# Antibody Fv mutations against an MbcA/ParS/Xre antitoxin

The target was an MbcA/ParS/Xre antitoxin family protein from Pseudomonadaceae.

Target sequence: MGSADGYLSAAMSLQASEVFCRLVETLDALLELYEGDLEGALRWLTAPNVVLANERPVELLATEAGTRAVQQAIHAIEYGLPV

Starting Fv, numbered sequentially along each chain: VH: QVQLPESGPRLVKPSETLSLTCSVSGESINTIHQHWTWIRQHPGKGLEWIGNINRSGVTVYSPSLKTRLTISIDTSKNQFYLRLNSATAADTAVYYCARIGLGYDRQHGLFYAIDVWGQGTTVTVSS VL: DIVMTQSPLSLPVTPGEPASISCRSSQSLVDFNGNTSLDWYLQKPGQSPQLLIYLVSKRASGVPDRFSGSGSGTYFTLKISRVEAEDVGVYYCMQLSVYPYTFGQGTKVEIK

Here is the predicted structure of the unmutated complex.
């Protein structure tokens, strides 16, 4: 009884921790570009983005593949690459 | 403060290679948010963007010139370069090196702009 | 490629009077940040171009407030409320939304 609940709780905690780490890494990169303006960075994360097929970047962070797409978009903006 | 003098031969024969150097002073060319740029201005015409290079050597070229065009960078010399093969009279222009900066505006967010221009050098393609 | 079309191409002015230059793009100018990436540059006689306006309407540092930019969609305007002799030169609009970056043909502003 308790061991099954404990395993599920630990697995869900690990997954949430991974999503949180991806969010933190992404936000850190954005804050460098946004010169510390947290409100501006969060607006970018939550608004549909033409570079990302009109998806909201924050929703893409739920998966590894979506996170790579978001980080590639930020990198392209920073380095002046074609998007 | 930041200066981008252009140098190289001012006369190029048709079919030969046009080669220019931009020597960056007042800042390091090895800067992540800056994109090092060539722009030209044709006689009696306007400005044409040629291409960019970043500090890592990644280039973006104008499609109309791409097959003849090479832009390169040497961060140890603080210089970037333009090579345009198979020159024709249509390549006669004033050539500018320039900096496209990534800036931030609190009302509008991130933007690119050409914020520094070189003095320009005239290159004539003629026999 | 996005074609930028300026009008007029030549604009003789009398000092003290207003001036207006238009720029049309062949398609909407939405940049990597979802903003309209339309700049104005001024090339004074014998000089390199210099940034005047960025993001449609924002004046670059040191640009007098007699210069203003406006527009949306595919139609943009640069206005000089009272032209001064030092304002002569060639004005270019430029889009930085999509590679390849493209300029308008230029508008030569000169004293009548």
């Amino acid at each position: 009884m308790g061991s099954a609940d404990g395993y599920l709780s630990a697995a869900m905690s690990l997954q949430a921790s991974e999503v949180f780490c991806r969010l933190v890494e992404t936000l850190d990169a954005l804050l460098e570009l946004y010169e510390g303006d947290l409100e501006g960075a969060l607006r970018w994360l939550t608004a549909p983005n033409v570079v990302l097929a009109n998806e909201r970047p924050v929703e893409l962070l739920a998966t590894e593949a979506g996170t790579r797409a978001v980080q590639q978009a930020i990198h392209a903006i920073e380095y002046g690459l074609p998007v | 403060q930041v200066q981008l003098p252009e140098s190289g031969p001012r006369l190029v024969k048709p079919s030969e290679t046009l080669s220019l150097t931009c020597s960056v002073s007042g800042e390091s060319i090895n800067t992540i948010h800056q994109h090092w740029t060539w722009i030209r201005q044709h006689p009696g015409k306007g400005l044409e963007w040629i291409g960019n290079i970043n500090r890592s050597g990644v280039t973006v070229y104008s499609p109309s010139l791409k097959t003849r065009l090479t832009i390169s960078i040497d961060t140890s010399k603080n210089q970037f370069y333009l090579r345009l093969n198979s020159a024709t009279a249509a390549d006669t222009a004033v050539y500018y090196c320039a900096r496209i900066g990534l800036g931030y505006d609190r009302q509008h967010g991130l933007f690119y702009a050409i914020d520094v221009w070189g003095q320009g050098t005239t290159v004539t393609v003629s026999s | 490629d996005i074609v930028m079309t300026q009008s007029p191409l030549s604009l003789p002015v009398t000092p003290g009077e207003p001036a207006s230059i238009s720029c049309r793009s062949s398609q909407s100018l939405v940049d990597f940040n979802g903003n309209t990436s339309l700049d104005w540059y001024l090339q004074k006689p014998g000089q390199s171009p210099q940034l005047l306006i960025y993001l449609v309407s924002k004046r670059a540092s040191g640009v007098p407030d007699r210069f203003s930019g406006s527009g949306s969609g595919t139609y943009f305007t640069l206005k000089i409320s009272r032209v001064e002799a030092e304002d002569v030169g060639v004005y270019y609009c430029m889009q930085l939304s999509v590679y390849p970056y493209t300029f308008g043909q230029g508008t030569k502003v000169e004293i009548k």

All structures and binding outcomes here are predictions from modelled complexes, not measurements.

## Round 1: valine in place of heavy-chain Ile32, serine in place of Asn54, glutamate in place of Leu102

Following these mutations, the predicted complex was far less stable. Ile32 had rested against target Glu78 and Tyr79, Asn54 had hydrogen-bonded to the Tyr79 backbone, and Leu102 had touched Ile77. The variant could not be placed reliably, though a charge beside greasy Ile77 was one plausible cost.

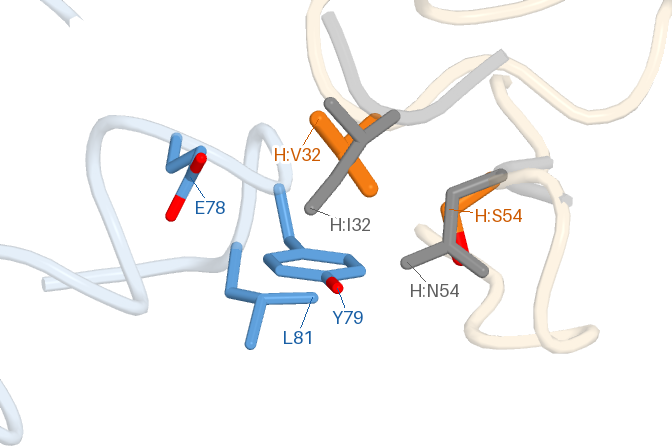
Heavy-chain Val32 and Ser54, overlaid on the earlier pose near Glu78, Tyr79 and Leu81, with old side chains gray, new ones orange and target residues blue. In every panel, a dashed line is a polar contact in that particular model; the text goes by what most predictions agree on, which may be fewer bonds.

## Round 2: tyrosine in place of heavy-chain His35, leucine in place of Tyr104, lysine in place of light-chain Tyr99

The predicted call was far worse. His35 had hydrogen-bonded to the target's Tyr79 backbone, Tyr104 to Asp37, and light-chain Tyr99 to the Gly80 backbone. No dependable pose emerged to separate the effects, but leucine's side chain cannot make such a bond.

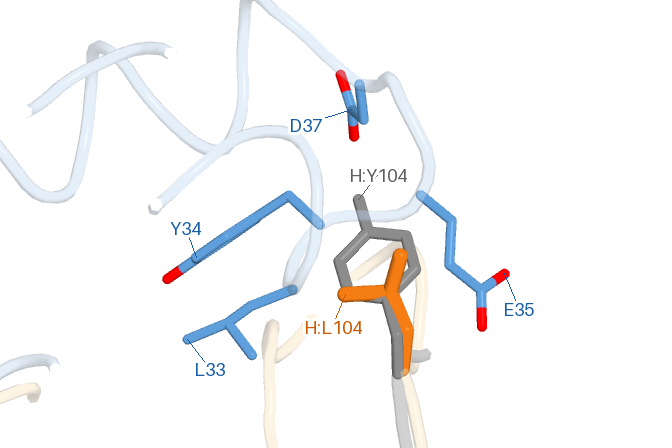
Heavy-chain Leu104, overlaid on the earlier pose near target Tyr34, Glu35 and Asp37.

## Round 3: serine in place of heavy-chain Leu110, proline in place of light-chain Tyr99

The expected effect on affinity was strongly detrimental. Leu110 had covered target Leu33 and Tyr34, while Tyr99 had lain against Pro82. The new pose was uncertain, but both smaller residues probably left nonpolar surface uncovered.

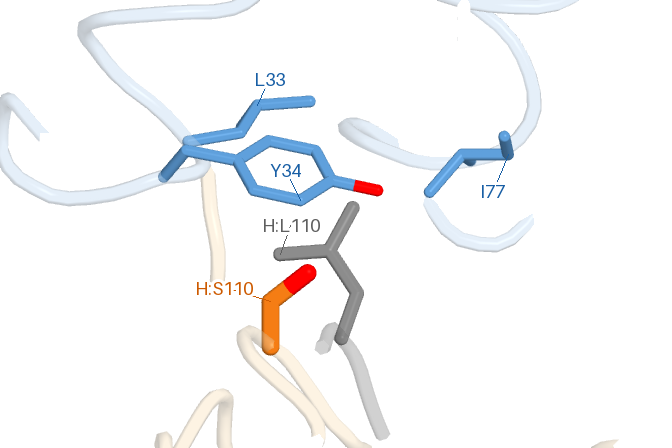
Heavy-chain Ser110, overlaid on the earlier pose near target Leu33, Tyr34 and Ile77.

## Round 4: valine in place of heavy-chain Asn54, isoleucine in place of Leu102, glutamine in place of Tyr112

This binder was predicted to bind far less avidly than the current lead, still the starting design. Asn54 and Tyr112 had hydrogen-bonded to the target backbone at Tyr79 and Ile77, and Leu102 had touched Ile77. Valine lacks asparagine's amide, but without a trustworthy pose the cause stayed open.

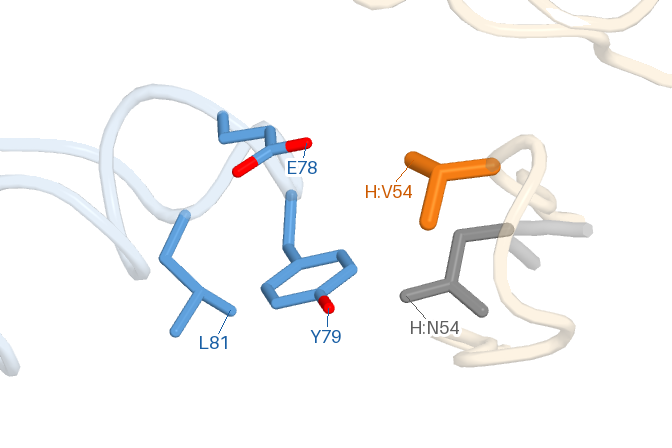
Heavy-chain Val54 near target Glu78, Tyr79 and Leu81.

## Round 5: leucine in place of heavy-chain Ile32, valine in place of Asn54, asparagine in place of Leu110

With these mutations, predicted binding suffered greatly. The pose was again unresolved. Losing Asn54's bond to target Tyr79, or making the contact with Leu33 and Tyr34 polar, seemed likelier culprits than the conservative swap beside Glu78.

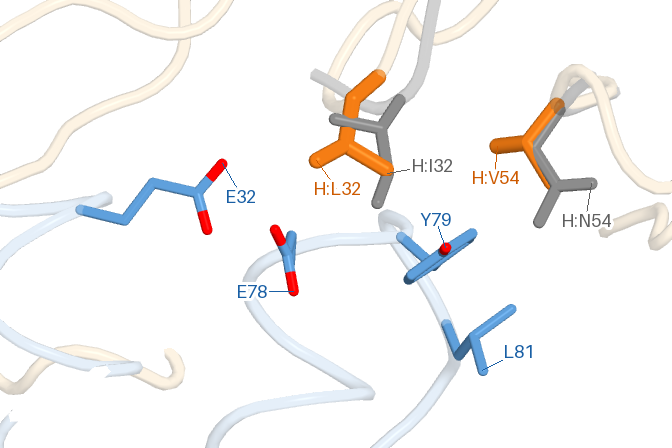
Heavy-chain Leu32 and Val54, overlaid on the earlier pose near target Glu78, Tyr79 and Leu81.

## Round 6: leucine in place of heavy-chain Ile32, glutamine in place of Val58

Following this pair, the modelled complex was far more stable, and the variant became the current lead. Leu32 still met target Glu78 and Tyr79, and Gln58 still met Leu81. Heavy-chain His35 switched its backbone hydrogen bond from Tyr79 to Glu78. These similar contacts did not explain so large a gain.

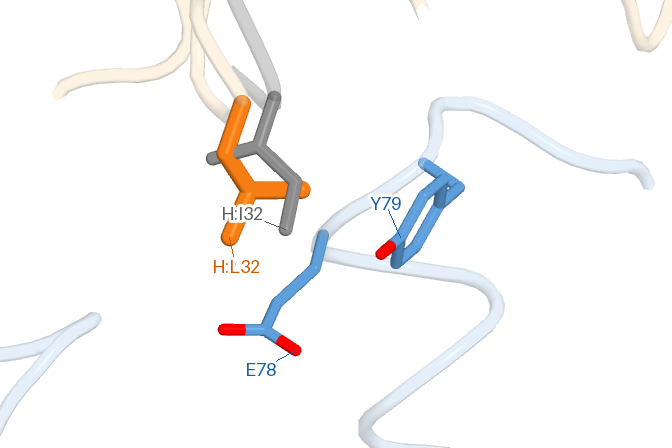
Heavy-chain Leu32 near target Glu78 and Tyr79.

## Round 7: isoleucine in place of heavy-chain Arg55, valine in place of Leu102

The computed call was worse. Position 55 only grazed target Tyr79 with either residue. Leu102 had pressed against Ile77 and Glu78, whereas the shorter valine merely brushed Leu33 and Ile77. That lost reach may have outweighed a new bond from heavy-chain His35 to the Gly80 backbone.

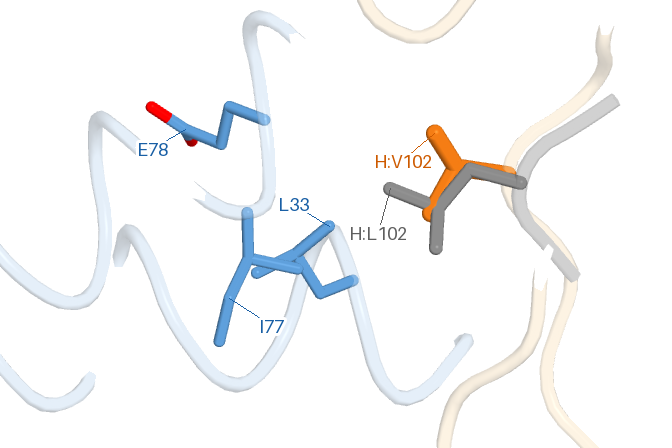
Heavy-chain Val102 near target Leu33, Ile77 and Glu78.

## Round 8: valine in place of heavy-chain His33, leucine in place of His35, threonine in place of Val60

The predicted effect on affinity was severely detrimental. His33 had touched target Leu33, His35 had bonded to the Glu78 backbone and leaned on Tyr79, and Val60 had met Pro82. No reliable pose resulted, though the aliphatic residues may have fitted poorly where flat rings had been.

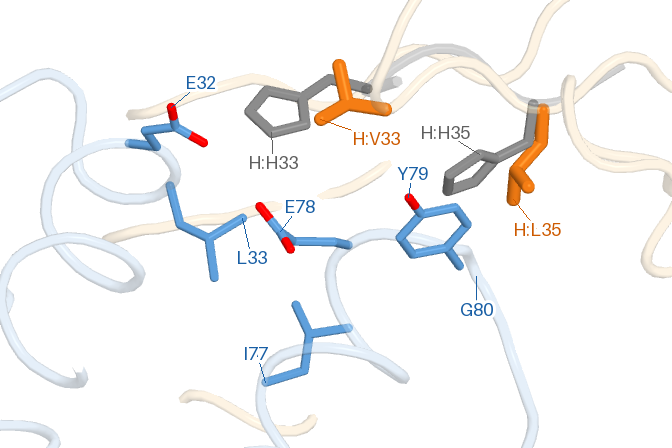
Heavy-chain Val33 and Leu35, overlaid on the earlier pose near target Leu33, Glu78 and Tyr79.

## Round 9: tryptophan in place of heavy-chain His33, asparagine in place of His35

This binder was expected to bind much less avidly than the current lead. Its placement was uncertain. Tryptophan might have crowded target Leu33, and asparagine offered no ring to lay against Tyr79.

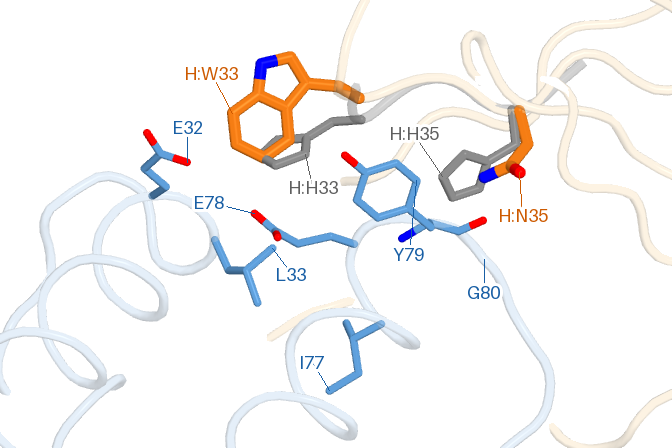
Heavy-chain Trp33 and Asn35, overlaid on the earlier pose near target Leu33, Glu78 and Tyr79.

## Round 10: phenylalanine in place of heavy-chain His35, isoleucine in place of Gln58, isoleucine in place of light-chain Phe32

Here, predicted binding suffered. Phe35 contacted target Glu78, Tyr79 and Gly80 but gave up histidine's hydrogen bond, and Ile58 largely lost Leu81. Light-chain Ile32 kept Val51, Ile77 and Val83 and added Ala73, suggesting that the cost lay in the heavy chain.

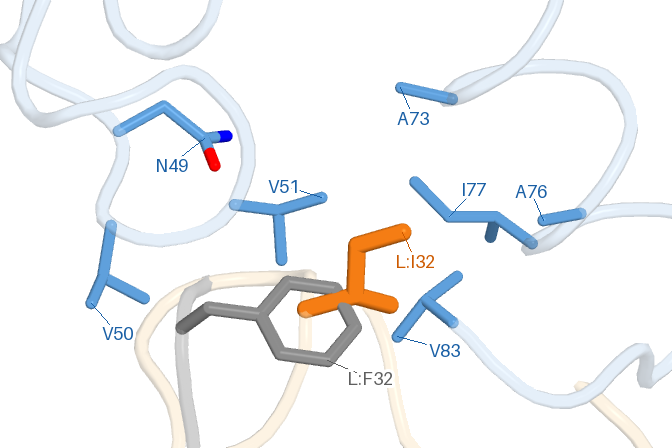
Light-chain Ile32 near target Val51, Ala73, Ile77 and Val83.

## Round 11: methionine in place of heavy-chain Leu102, phenylalanine in place of Tyr112, tyrosine in place of light-chain Phe32

Following these mutations, the computed complex was much less stable. Met102 added target Leu33 to its contacts, but Phe112 lost the bond to the Ile77 backbone. Light-chain Tyr32 kept Val51 and Val83 yet lost Ile77, perhaps because its hydroxyl suited this nonpolar patch poorly.

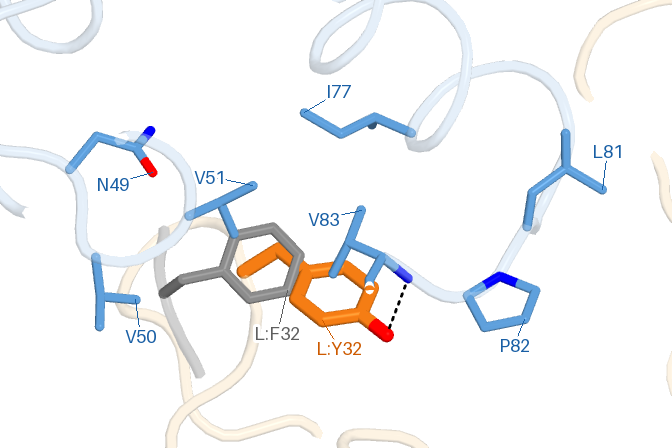
Light-chain Tyr32 near target Val51, Ile77 and Val83.

## Round 12: histidine in place of heavy-chain Tyr104, histidine in place of Arg106, tyrosine in place of light-chain Asn33

The predicted call was worse. His104 traded a hydrogen bond with target Asp37 for bonds to Tyr34 and Glu35. His106 bonded to Asp37, Glu39 and Arg43, but arginine's salt bridge with Asp37 was gone. Light-chain Tyr33 touched Ile77 instead of bonding to Trp44. The new bonds apparently did not repay the losses.

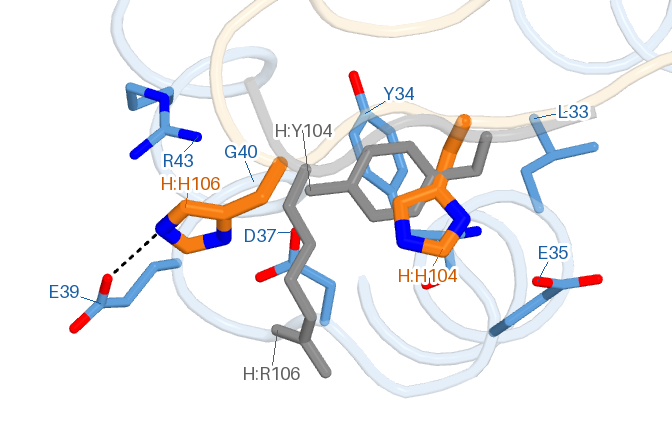
Heavy-chain His104 and His106 near target Tyr34, Glu35, Asp37, Glu39 and Arg43.

## Round 13: arginine in place of heavy-chain Leu32, threonine in place of Tyr112, tryptophan in place of light-chain Phe32

The expected effect on affinity was beneficial, making this the current lead. Arg32 replaced leucine's packing with a salt bridge to target Glu78. Light-chain Trp32 retained Val51, Ile77 and Val83, and its larger ring also reached Asn49 and Ala73. Heavy-chain His33 gained Glu78, while Arg55 and Ser56 engaged Tyr79. Thr112 made no lasting contact, so the old bond to Ile77 was dispensable in this combination.

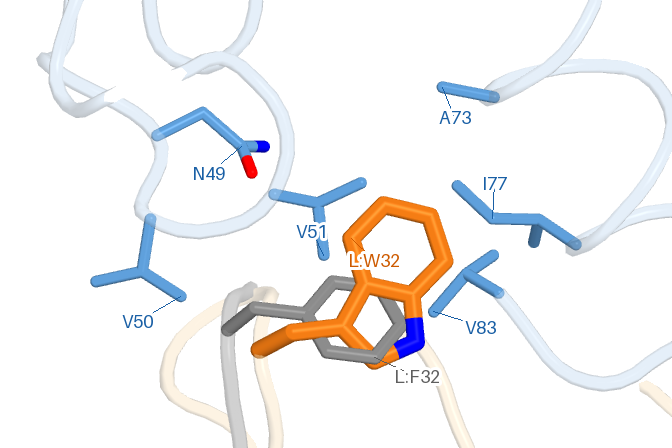
Light-chain Trp32 near target Asn49, Val51, Ala73, Ile77 and Val83.

## Round 14: methionine in place of heavy-chain Gln58, tryptophan in place of Val60, glutamine in place of light-chain Trp32

This binder was predicted to bind far less avidly than the current lead. Met58 left target Leu81, and Trp60 met Tyr79 and Leu81 instead of Pro82. Light-chain Gln32 touched only Val50 and Val83, probably a poor cover for the hydrophobic patch. Heavy-chain His35 shifted its bond back to Tyr79, and Ser56 and Leu102 lost contacts.

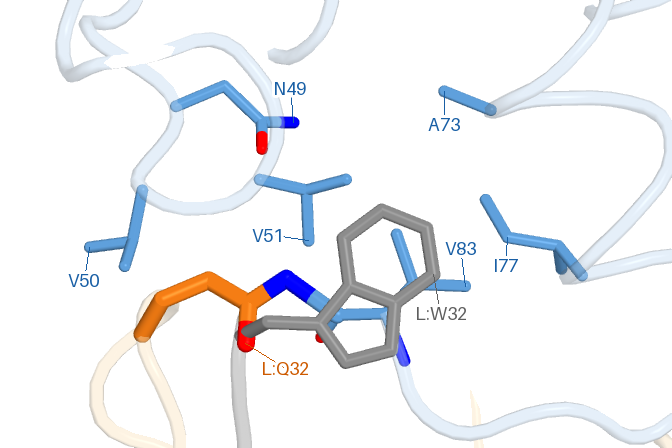
Light-chain Gln32 near target Val50, Val51, Ile77 and Val83.

## Round 15: lysine in place of heavy-chain Arg32, phenylalanine in place of His35, isoleucine in place of light-chain Trp32

With these mutations, predicted binding was essentially unaffected, and the current lead stayed. Lys32 formed a salt bridge with target Glu32 instead of Glu78. Phe35 exchanged a hydrogen bond for broader packing, and light-chain Ile32 kept all of tryptophan's partners except Asn49. Heavy-chain His33 lost Glu78 and light-chain Asn33 lost Trp44. Preserving charge, ring and hydrophobic cover apparently sufficed.

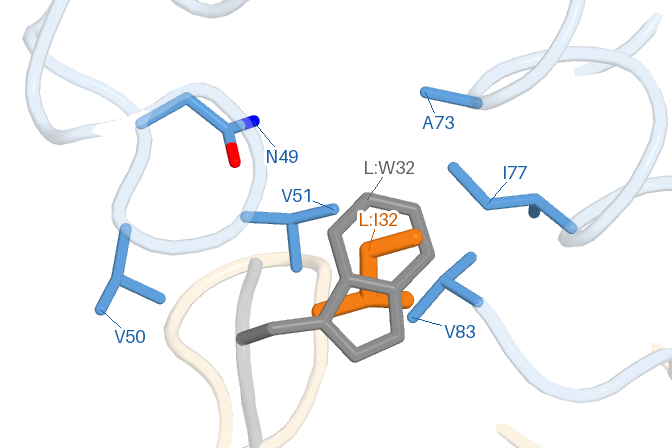
Light-chain Ile32 near target Val51, Ala73, Ile77 and Val83.

## Round 16: glutamine in place of heavy-chain Arg32, lysine in place of Gln58

Following this pair, the predicted complex was far less stable, with no dependable pose. Glutamine could not keep the salt bridge to target Glu78, and lysine put a charge where Gln58 had met Leu81. Either might have mattered.

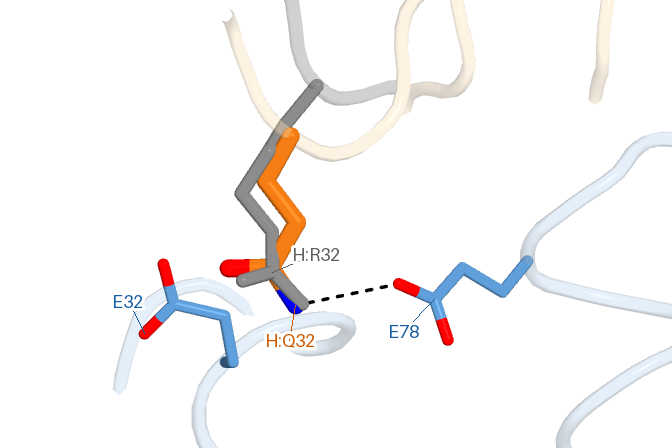
Heavy-chain Gln32 near target Glu32 and Glu78.

## What this target wants from a binder

The best design came from round 13 and carried heavy-chain Arg32, Gln58 and Thr112 with light-chain Trp32. It was predicted to bind far better than the start, with moderate confidence in its interface.

Final sequence: VH: QVQLPESGPRLVKPSETLSLTCSVSGESINTRHQHWTWIRQHPGKGLEWIGNINRSGQTVYSPSLKTRLTISIDTSKNQFYLRLNSATAADTAVYYCARIGLGYDRQHGLFTAIDVWGQGTTVTVSS VL: DIVMTQSPLSLPVTPGEPASISCRSSQSLVDWNGNTSLDWYLQKPGQSPQLLIYLVSKRASGVPDRFSGSGSGTYFTLKISRVEAEDVGVYYCMQLSVYPYTFGQGTKVEIK

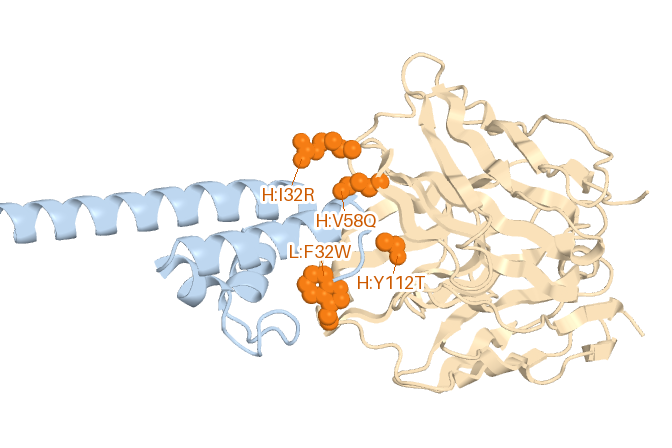
The final complex, with the target pale blue, the binder pale orange and side chains that differ from the start as orange spheres.

Mutations always came in groups, so the preferences at single positions are inferences. Around target Ile77 to Pro82, the predictions favored a ring at heavy-chain 35, backbone hydrogen bonds from heavy-chain Asn54 and light-chain Tyr99, and packing by heavy-chain Gln58, Val60 and Leu102. Near the acidic residues, they favored arginine or lysine at heavy-chain 32, although leucine also served, and Tyr104 with Arg106 at Asp37.

The target's patch of Val51, Ala73, Ile77 and Val83 suited tryptophan or isoleucine at light-chain 32, while its Leu33 and Tyr34 suited heavy-chain Leu110. The predictions argued against tyrosine or glutamine at light-chain 32, polar residues at heavy-chain 110, and replacing heavy-chain His33, Asn54 or Leu102.